# Nanobody variants against a (2Fe-2S) ferredoxin domain-containing protein

The target is a (2Fe-2S) ferredoxin domain-containing protein from Oscillatoriales.

Target sequence: MTSDSEHQILICQNRTCRQQGSAQVLANGLANFKALSISDWTIRGTGCLGHCGSGPMILILPEEICCDRVQPEDISSLIQLVLLAKNKL

Starting nanobody, numbered sequentially along the chain: QVQLQESGGGSVQAGGSLRLSCVASGSTSSIQLTDWYRQAPGKQRELVAGILRGGVLMYGDFVKGRFTISRDNAKNTVYLQMDSLKPEDTAVYYCAAIAYNEYGELEQYWGHGTQVTVSS

Structure prediction before any mutation:
Amino acid sequence: MTSDSEHQILICQNRTCRQQGSAQVLANGLANFKALSISDWTIRGTGCLGHCGSGPMILILPEEICCDRVQPEDISSLIQLVLLAKNKL
Amino acid sequence: QVQLQESGGGSVQAGGSLRLSCVASGSTSSIQLTDWYRQAPGKQRELVAGILRGGVLMYGDFVKGRFTISRDNAKNTVYLQMDSLKPEDTAVYYCAAIAYNEYGELEQYWGHGTQVTVSS
């Protein structure tokens, strides 16, 4: 079982982002990964991404794509669209 | 099904600005993501910016605050404001959208591209 994937979705869990709902964003993201059986990507919590006032913050690696103000209801569509954009389309 | 038409490309001196427009028609209410890609000769196509239906914005690393994506839902138009342009921004810029088709499946649609040329 390989430990680190090259492709990652990092969801800020710093205090300010958690107060803005990022814990639920992470929970929804993890559930989405399970439902889709995604194996070549990692989704996880992380510390401060720099602009927690604009949270909840997400960083997509290795491309370093920044997404701000991501709400719990946004994460499933964001995951599906990122995967579609990267994999085939 | 969705049709996309880009406009606003052209030639500009380094340091200048351009605004690209992408007008969507057809089943526009089913659009989940509208984004801009660019491709220079001999280079891989890369994401410039995107806007999700819910309003989440995405930007590629090379943008570094120089480009801004925005949307006018009344006009079914997505804009890319490009400031502080550099010669390395020279490329064909493509509008793309991901939308549900008539079977409820996500499908990607592409415009024909608009040329941006930045001279030193």

All structures and effects on binding are presumably reasonable estimates from structure prediction, and none is a measurement.

## L52F + L57F + M58I

Two CDR2 leucines become aromatic, and a flexible methionine becomes a β-branched isoleucine. The starting nanobody has no reliable placement on the target, so the old residues have no known partners. The variant is a poorer predicted binder. Its placement is also uncertain, leaving no contacts to explain the loss, and the starting design remains the parent sequence.

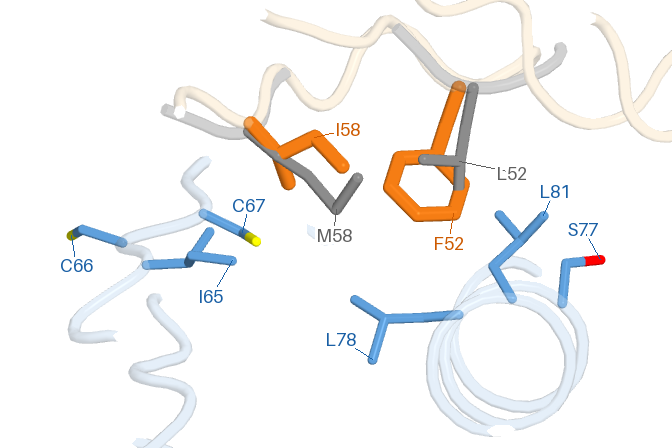
M58I and L52F near target I65, C67, L78 and L81, with old side chains in gray, new ones in orange and target residues in blue. These views use one predicted model apiece and draw its polar contacts as dashes; the text goes by what most predictions agree on, which may be fewer bonds.

## Q32V + V56I + L57V

This variant puts β-branched hydrophobic residues at one CDR1 and two CDR2 positions, none of which has an assignable contact. The predicted effect is negative, and the mutations are dropped. The binding mode stays unresolved, so no structural cause can be given.

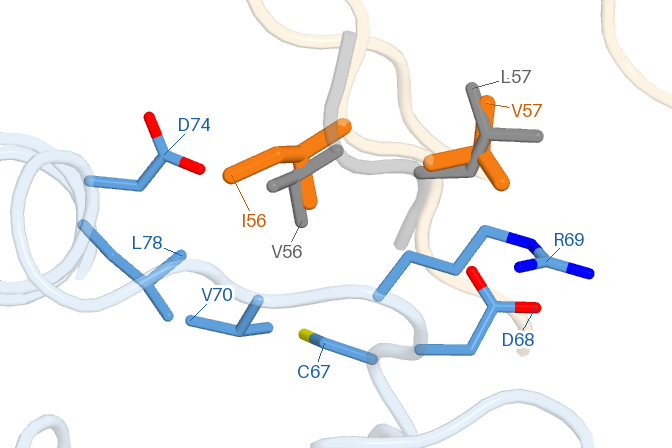
V56I and L57V with target C67, D68, R69, V70 and D74.

## L33Q

Binder L33 in CDR1, also without a defined partner, gives way to a polar amide. This variant is predicted to bind more weakly and is set aside. The model still cannot place the nanobody with confidence, and the reason for the decline is unclear.

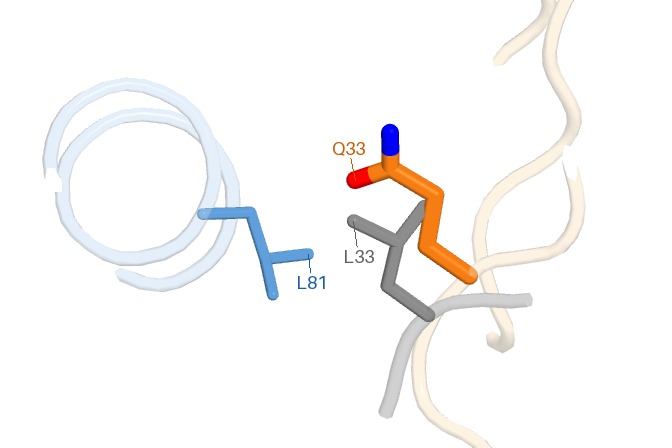
L33Q beside target L81.

## Q32E

The neighboring binder residue, Q32, has no established contact either, and the mutation adds a negative charge with little change in shape. The result is a better predicted binder, which becomes the parent sequence.

A defined complex now emerges, with binder E32 resting against L81 in a target helix. Binder L33, I98 and L106 also meet that leucine, while binder D35 forms a salt bridge with target K86. Glutamine could pack against a leucine much as glutamate does, so the E32 contact alone does not explain the gain.

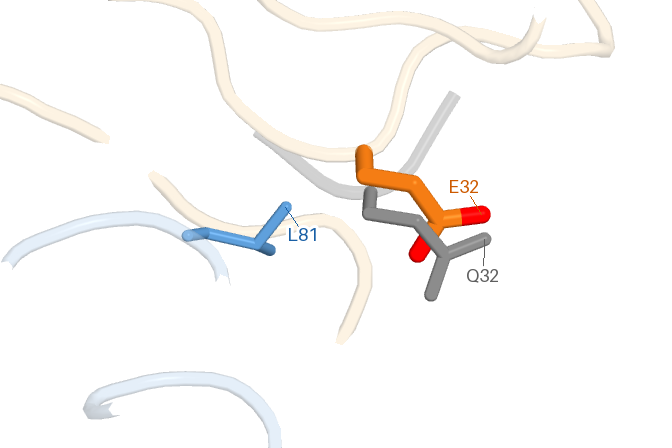
Q32E beside target L81.

## Q108F

Binder Q108 in CDR3 only grazes target L89 and is replaced here by an aromatic ring. The predicted effect is strongly negative, so the parent sequence keeps glutamine. The complex is no longer reliably defined. Phenylalanine might seem well suited to a nearby leucine, and the contacts do not show why it fares poorly in this background.

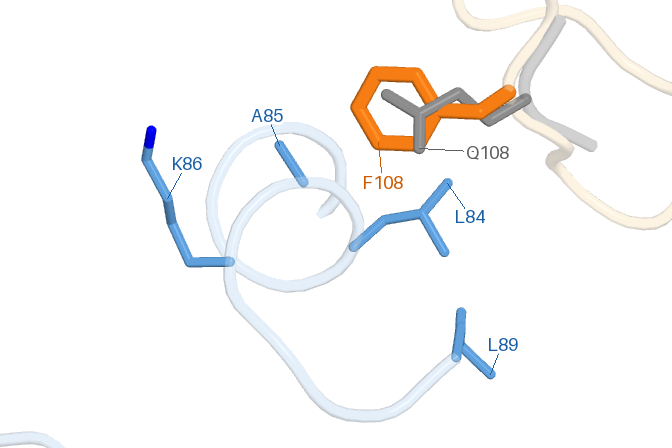
Q108F with target L84, A85, K86 and L89.

## E32L + L33F + D35E

In CDR1, binder E32 and L33 both lie against target L81, and D35 pairs with target K86. With all three changed, the nanobody is predicted to bind much more weakly, and the variant is discarded. No dependable pose survives. Removing the charge at 32, enlarging 33 or lengthening the acid at 35 could each be responsible.

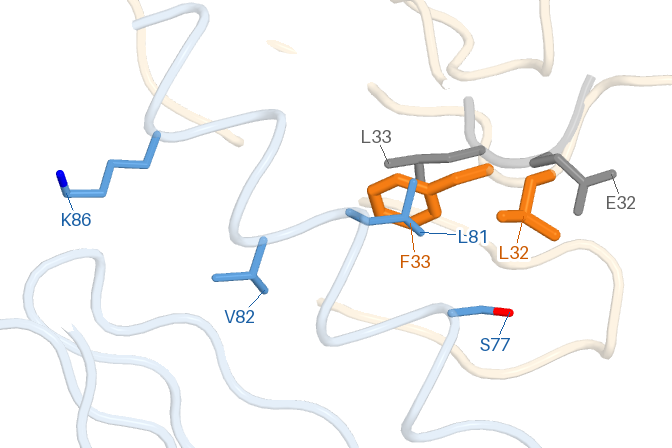
L33F and E32L with target S77, L81, V82 and K86.

## E107I

Binder E107 in CDR3 makes only a glancing contact with target L89. Substituting isoleucine gives a far poorer predicted binder, and glutamate is retained. The nanobody loses its defined position, which so slight a contact does not account for. The acid may matter instead for loop conformation or overall charge.

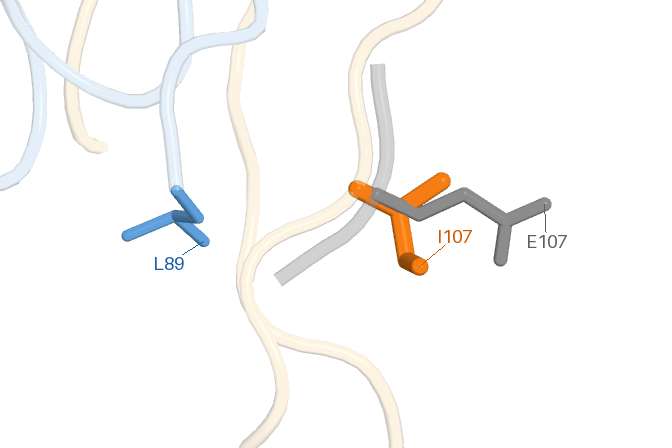
E107I near target L89.

## Y59D + I98K + L106F

Binder Y59 in CDR2 shares a main-chain hydrogen bond with target C66. In CDR3, I98 sits against target L81, A85, K86 and L89, and L106 against L81. The predicted effect of the three mutations is large and negative, and none is kept.

The variant cannot be placed with any certainty. Lysine at 98 plausibly suits a largely nonpolar patch poorly and could repel target K86, but its effect is not separable from the other mutations.

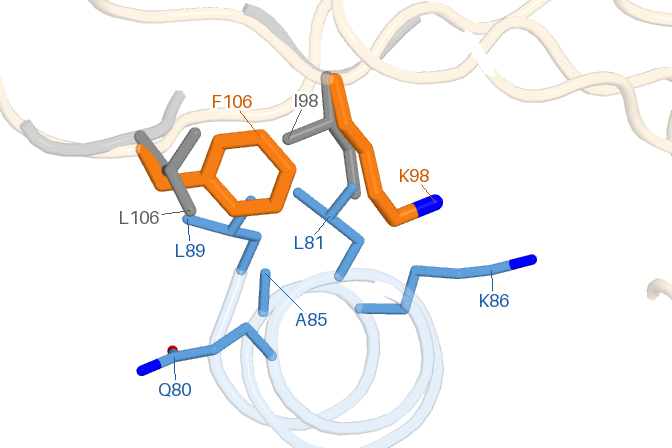
L106F and I98K laid onto the pose of the parent sequence, with target Q80, L81, A85, K86 and L89.

## D35Q

This mutation replaces binder D35, the salt-bridge partner of target K86, with a longer, neutral amide. The variant is predicted to bind far more weakly and is not carried forward. Its docking is uncertain. Loss of the ion pair is a likely cause, although the added length may also matter, since the variant containing the charge-preserving D35E fares badly too.

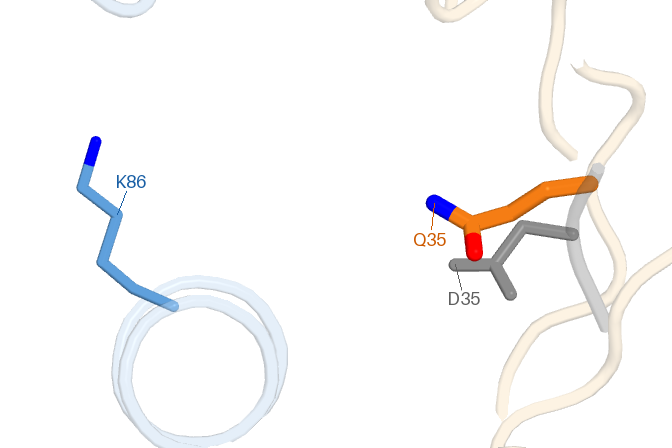
D35Q near target K86.

## L33R + A99S + E107V

Binder L33 contacts target L81, A99 has no consistent partner, and E107 just reaches target L89. Changing them together yields a much poorer predicted binder, leaving the parent sequence as it is. Again the pose is unresolved. The result resembles that of E107I, so replacing that acid with a branched hydrophobic residue may be enough, and little can be concluded about R33 or S99.

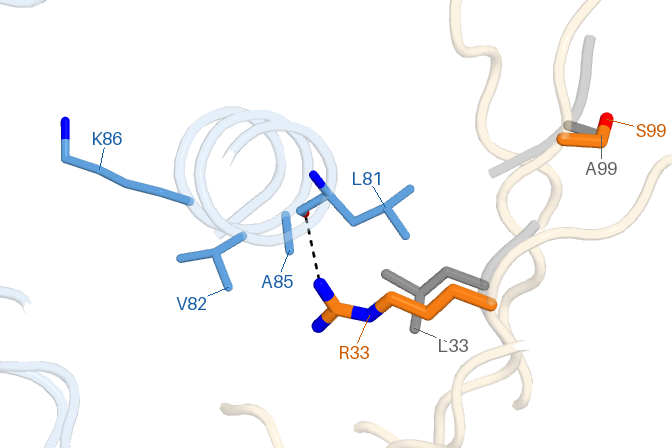
L33R and A99S with target L81, V82, A85 and K86.

## L52F + L57V + Y59G

In CDR2, binder L52 lies against target S77 and L78, L57 brushes target C66, C67 and D68, and Y59 bonds to the C66 main chain. The predicted effect is sharply negative, and the variant is dropped. The model finds no trustworthy arrangement. Glycine can still form main-chain hydrogen bonds, but its flexibility may loosen the pairing, and either of the other mutations could contribute.

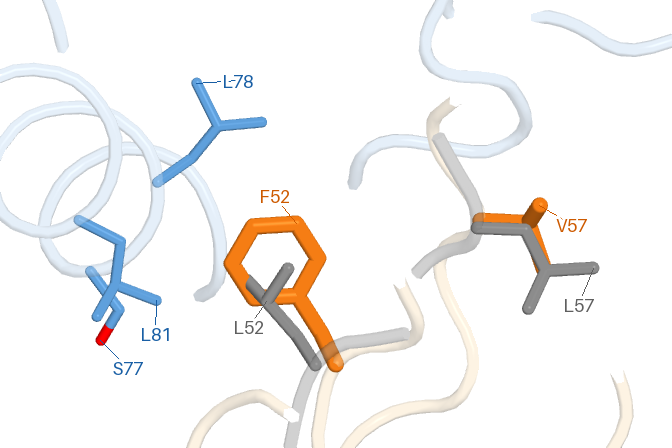
L52F and L57V with target S77, L78 and L81.

## L33M

Binder L33, which leans on target L81, becomes an unbranched residue of similar hydrophobicity. This variant is predicted to bind more weakly, so leucine stays. The placement becomes unreliable, and there are no new contacts to explain the cost. Preserving nonpolar character appears insufficient here.

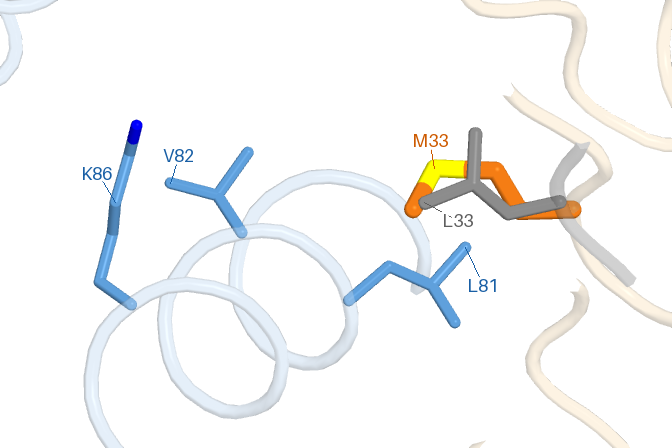
L33M with target L81, V82 and K86.

## L57I + Y59F + L106I

These conservative mutations affect binder L57, loosely touching target C66 through D68; Y59, bonded to the C66 backbone; and L106, resting on target L81. The variant is a far poorer predicted binder and is not retained. It has no well-defined binding mode. The added β-branching or the missing tyrosine hydroxyl could be involved, but neither is tested alone.

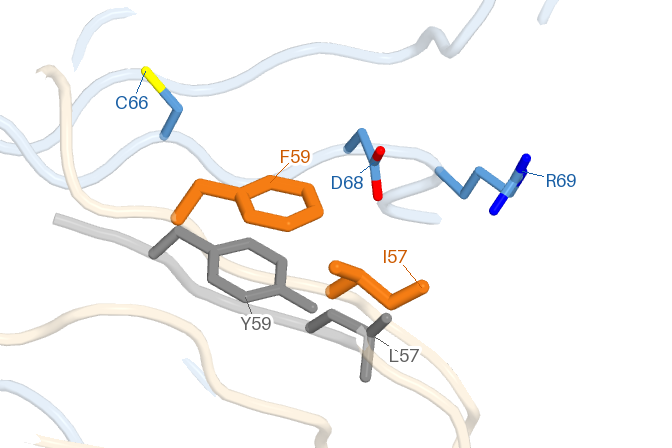
Y59F and L57I with target C66, D68 and R69.

## V56N + Y59W + Q108F

Binder V56 sits against target V70 and D74, Y59 makes its backbone bond to target C66, and Q108 is at the edge of target L89. With these three replaced, the nanobody is predicted to bind much more tightly. The variant becomes the parent sequence, carrying Q32E with it.

Binder N56 hydrogen-bonds to the backbone of target D68 and packs against D68 and R69. W59 keeps the C66 bond and spreads its larger ring over target H51, M57, C66 and D68. F108 lies on L84 and A85 of the target helix. Unchanged binder residues also gain contacts: L57 a backbone hydrogen bond to target D68, M58 packing against target I65, and I98 against target L84.

Added hydrogen bonding and burial of nonpolar surface probably act together, and no single mutation can take the credit. Q108F alone is strongly unfavorable, so any benefit from it seems to depend on the CDR2 changes.

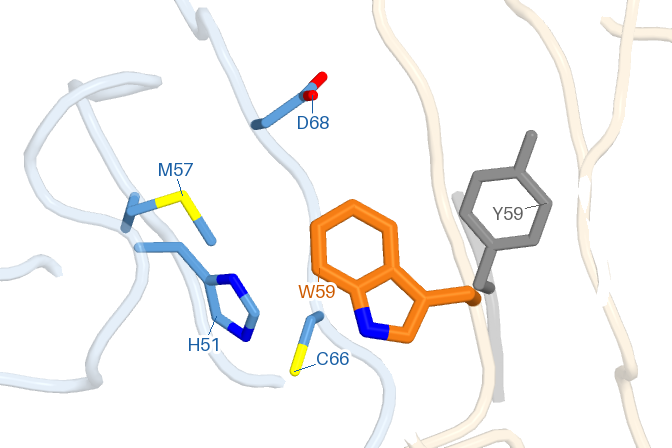
Y59W with target H51, M57, C66 and D68.

## L57F

Binder L57 now engages target D68 through main-chain hydrogen bonds. With phenylalanine in its place, predicted binding is essentially unchanged, and the parent sequence keeps leucine. The bonds persist and the ring packs against D68, while binder D61 loses its packing against target E64. These changes may offset each other, or the side chain may simply matter little.

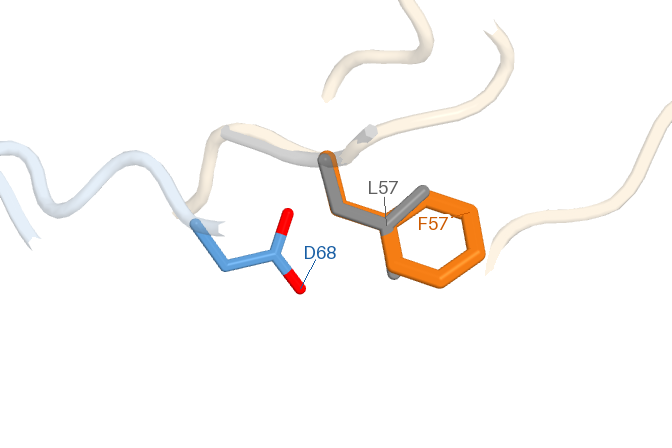
L57F beside target D68.

## L33K

Binder L33, still against target L81, is exchanged for a long, positively charged residue. The predicted effect is positive, and K33 enters the parent sequence.

Lysine also packs on L81, presumably through its methylene groups, and gains no salt bridge to the target. The contacts therefore do not explain the improvement. Glutamine, methionine and the variants containing phenylalanine or arginine are all unfavorable, but they precede the CDR2 and CDR3 changes, so they offer no direct comparison with lysine.

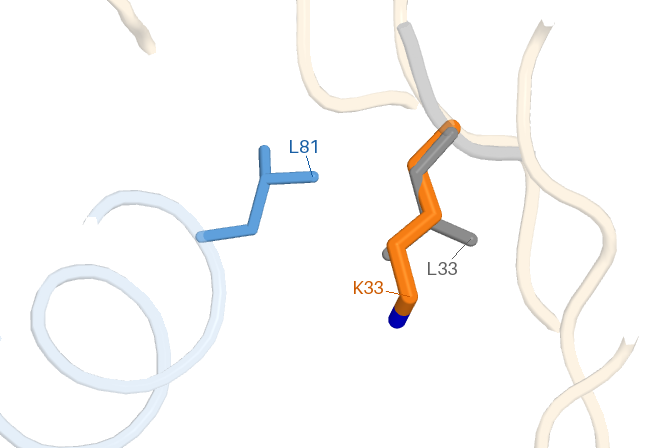
L33K beside target L81.

## L57F

Phenylalanine is tested again at binder position 57, where leucine's backbone still bonds to target D68. The variant is neither a better nor a poorer predicted binder, and it is not adopted. The ring again touches D68 and the hydrogen bonds hold, but this time binder N56 loses its packing against target R69. Extra bulk appears to trade one peripheral contact for another.

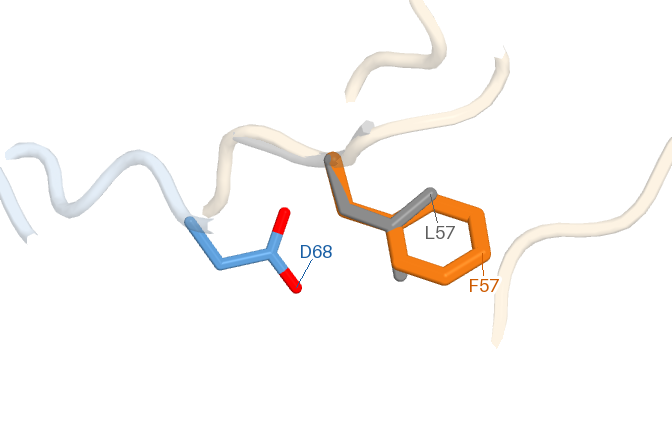
L57F and target D68.

## L57E

Here binder L57, bonded through its main chain to target D68, becomes an acid. The predicted effect is neutral, so L57 remains. The hydrogen bonds are preserved even though the new carboxylate lies near the like-charged D68. Similar results for leucine, phenylalanine and glutamate suggest that, in this pose, position 57 contributes mainly its backbone.

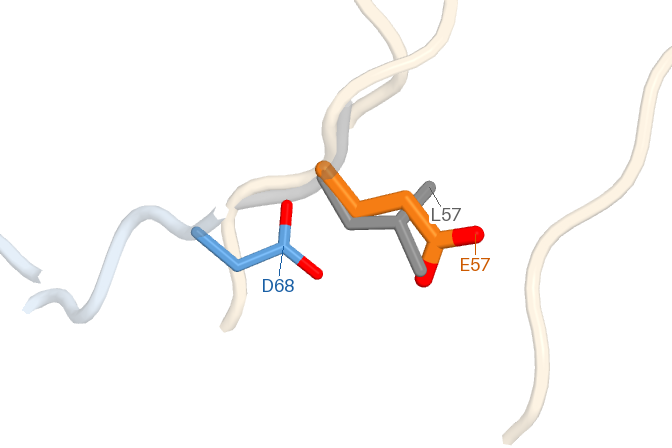
L57E beside target D68.

## N56G

Binder N56 hydrogen-bonds to the backbone of target D68 and rests against target R69, and glycine removes its side chain entirely. The variant is predicted to bind much more weakly, so asparagine is kept.

G56 only skims D68 and R69, and the hydrogen bond is gone. Farther away, packing is lost between binder D61 and target E64, and between binder I98 and target L84. The asparagine probably helps seat the whole interface, although glycine's flexibility may add to the loss.

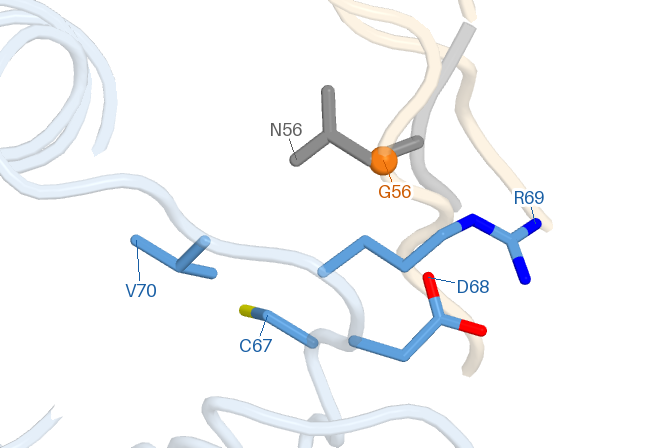
N56G with target C67, D68, R69 and V70.

## Final design and target preferences

The best design carries Q32E + L33K + V56N + Y59W + Q108F. It is a far better predicted binder than the starting nanobody, and its interface is modelled with confidence.

Final sequence: QVQLQESGGGSVQAGGSLRLSCVASGSTSSIEKTDWYRQAPGKQRELVAGILRGGNLMWGDFVKGRFTISRDNAKNTVYLQMDSLKPEDTAVYYCAAIAYNEYGELEFYWGHGTQVTVSS

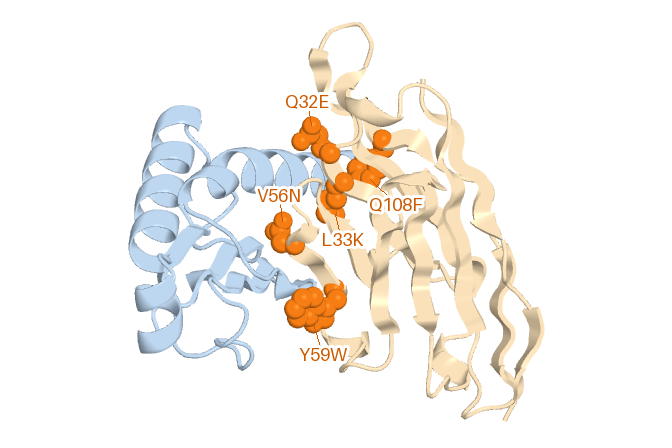
The final complex, with the target in pale blue, the binder in pale orange and side chains that differ from the start as orange spheres.

The predictions favor a binder that engages two target surfaces. Along the stretch from target E64 to R69, binder L57, W59 and D61 pair through their backbones with D68, C66 and E64, respectively. Position 56 favors a side chain that can hydrogen-bond to the D68 backbone, as asparagine does, whereas position 57 accepts aliphatic, aromatic or acidic residues. A large aromatic at 59 covers target H51 and M57, though tryptophan is tested only in combination. Binder M58 supplies nonpolar packing against target I65, C67 and L78, and framework L47 also meets I65.

On the target helix and its end, the models favor mostly hydrophobic partners: binder I98 for L81 and L84, F108 for L84, A85 and K88, and framework Y37 and W110 for L89. Lysine at binder position 33 also packs on target L81. Glutamate is favored at 32, although it has no steady target contact in the final complex.

The predictions argue against glycine at 56 and against introducing F108 without the accompanying CDR2 mutations. They also disfavor neutralizing binder D35 or making E107 hydrophobic, with the caveat that both are tested only in an earlier parent sequence and neither residue is among the final contacts.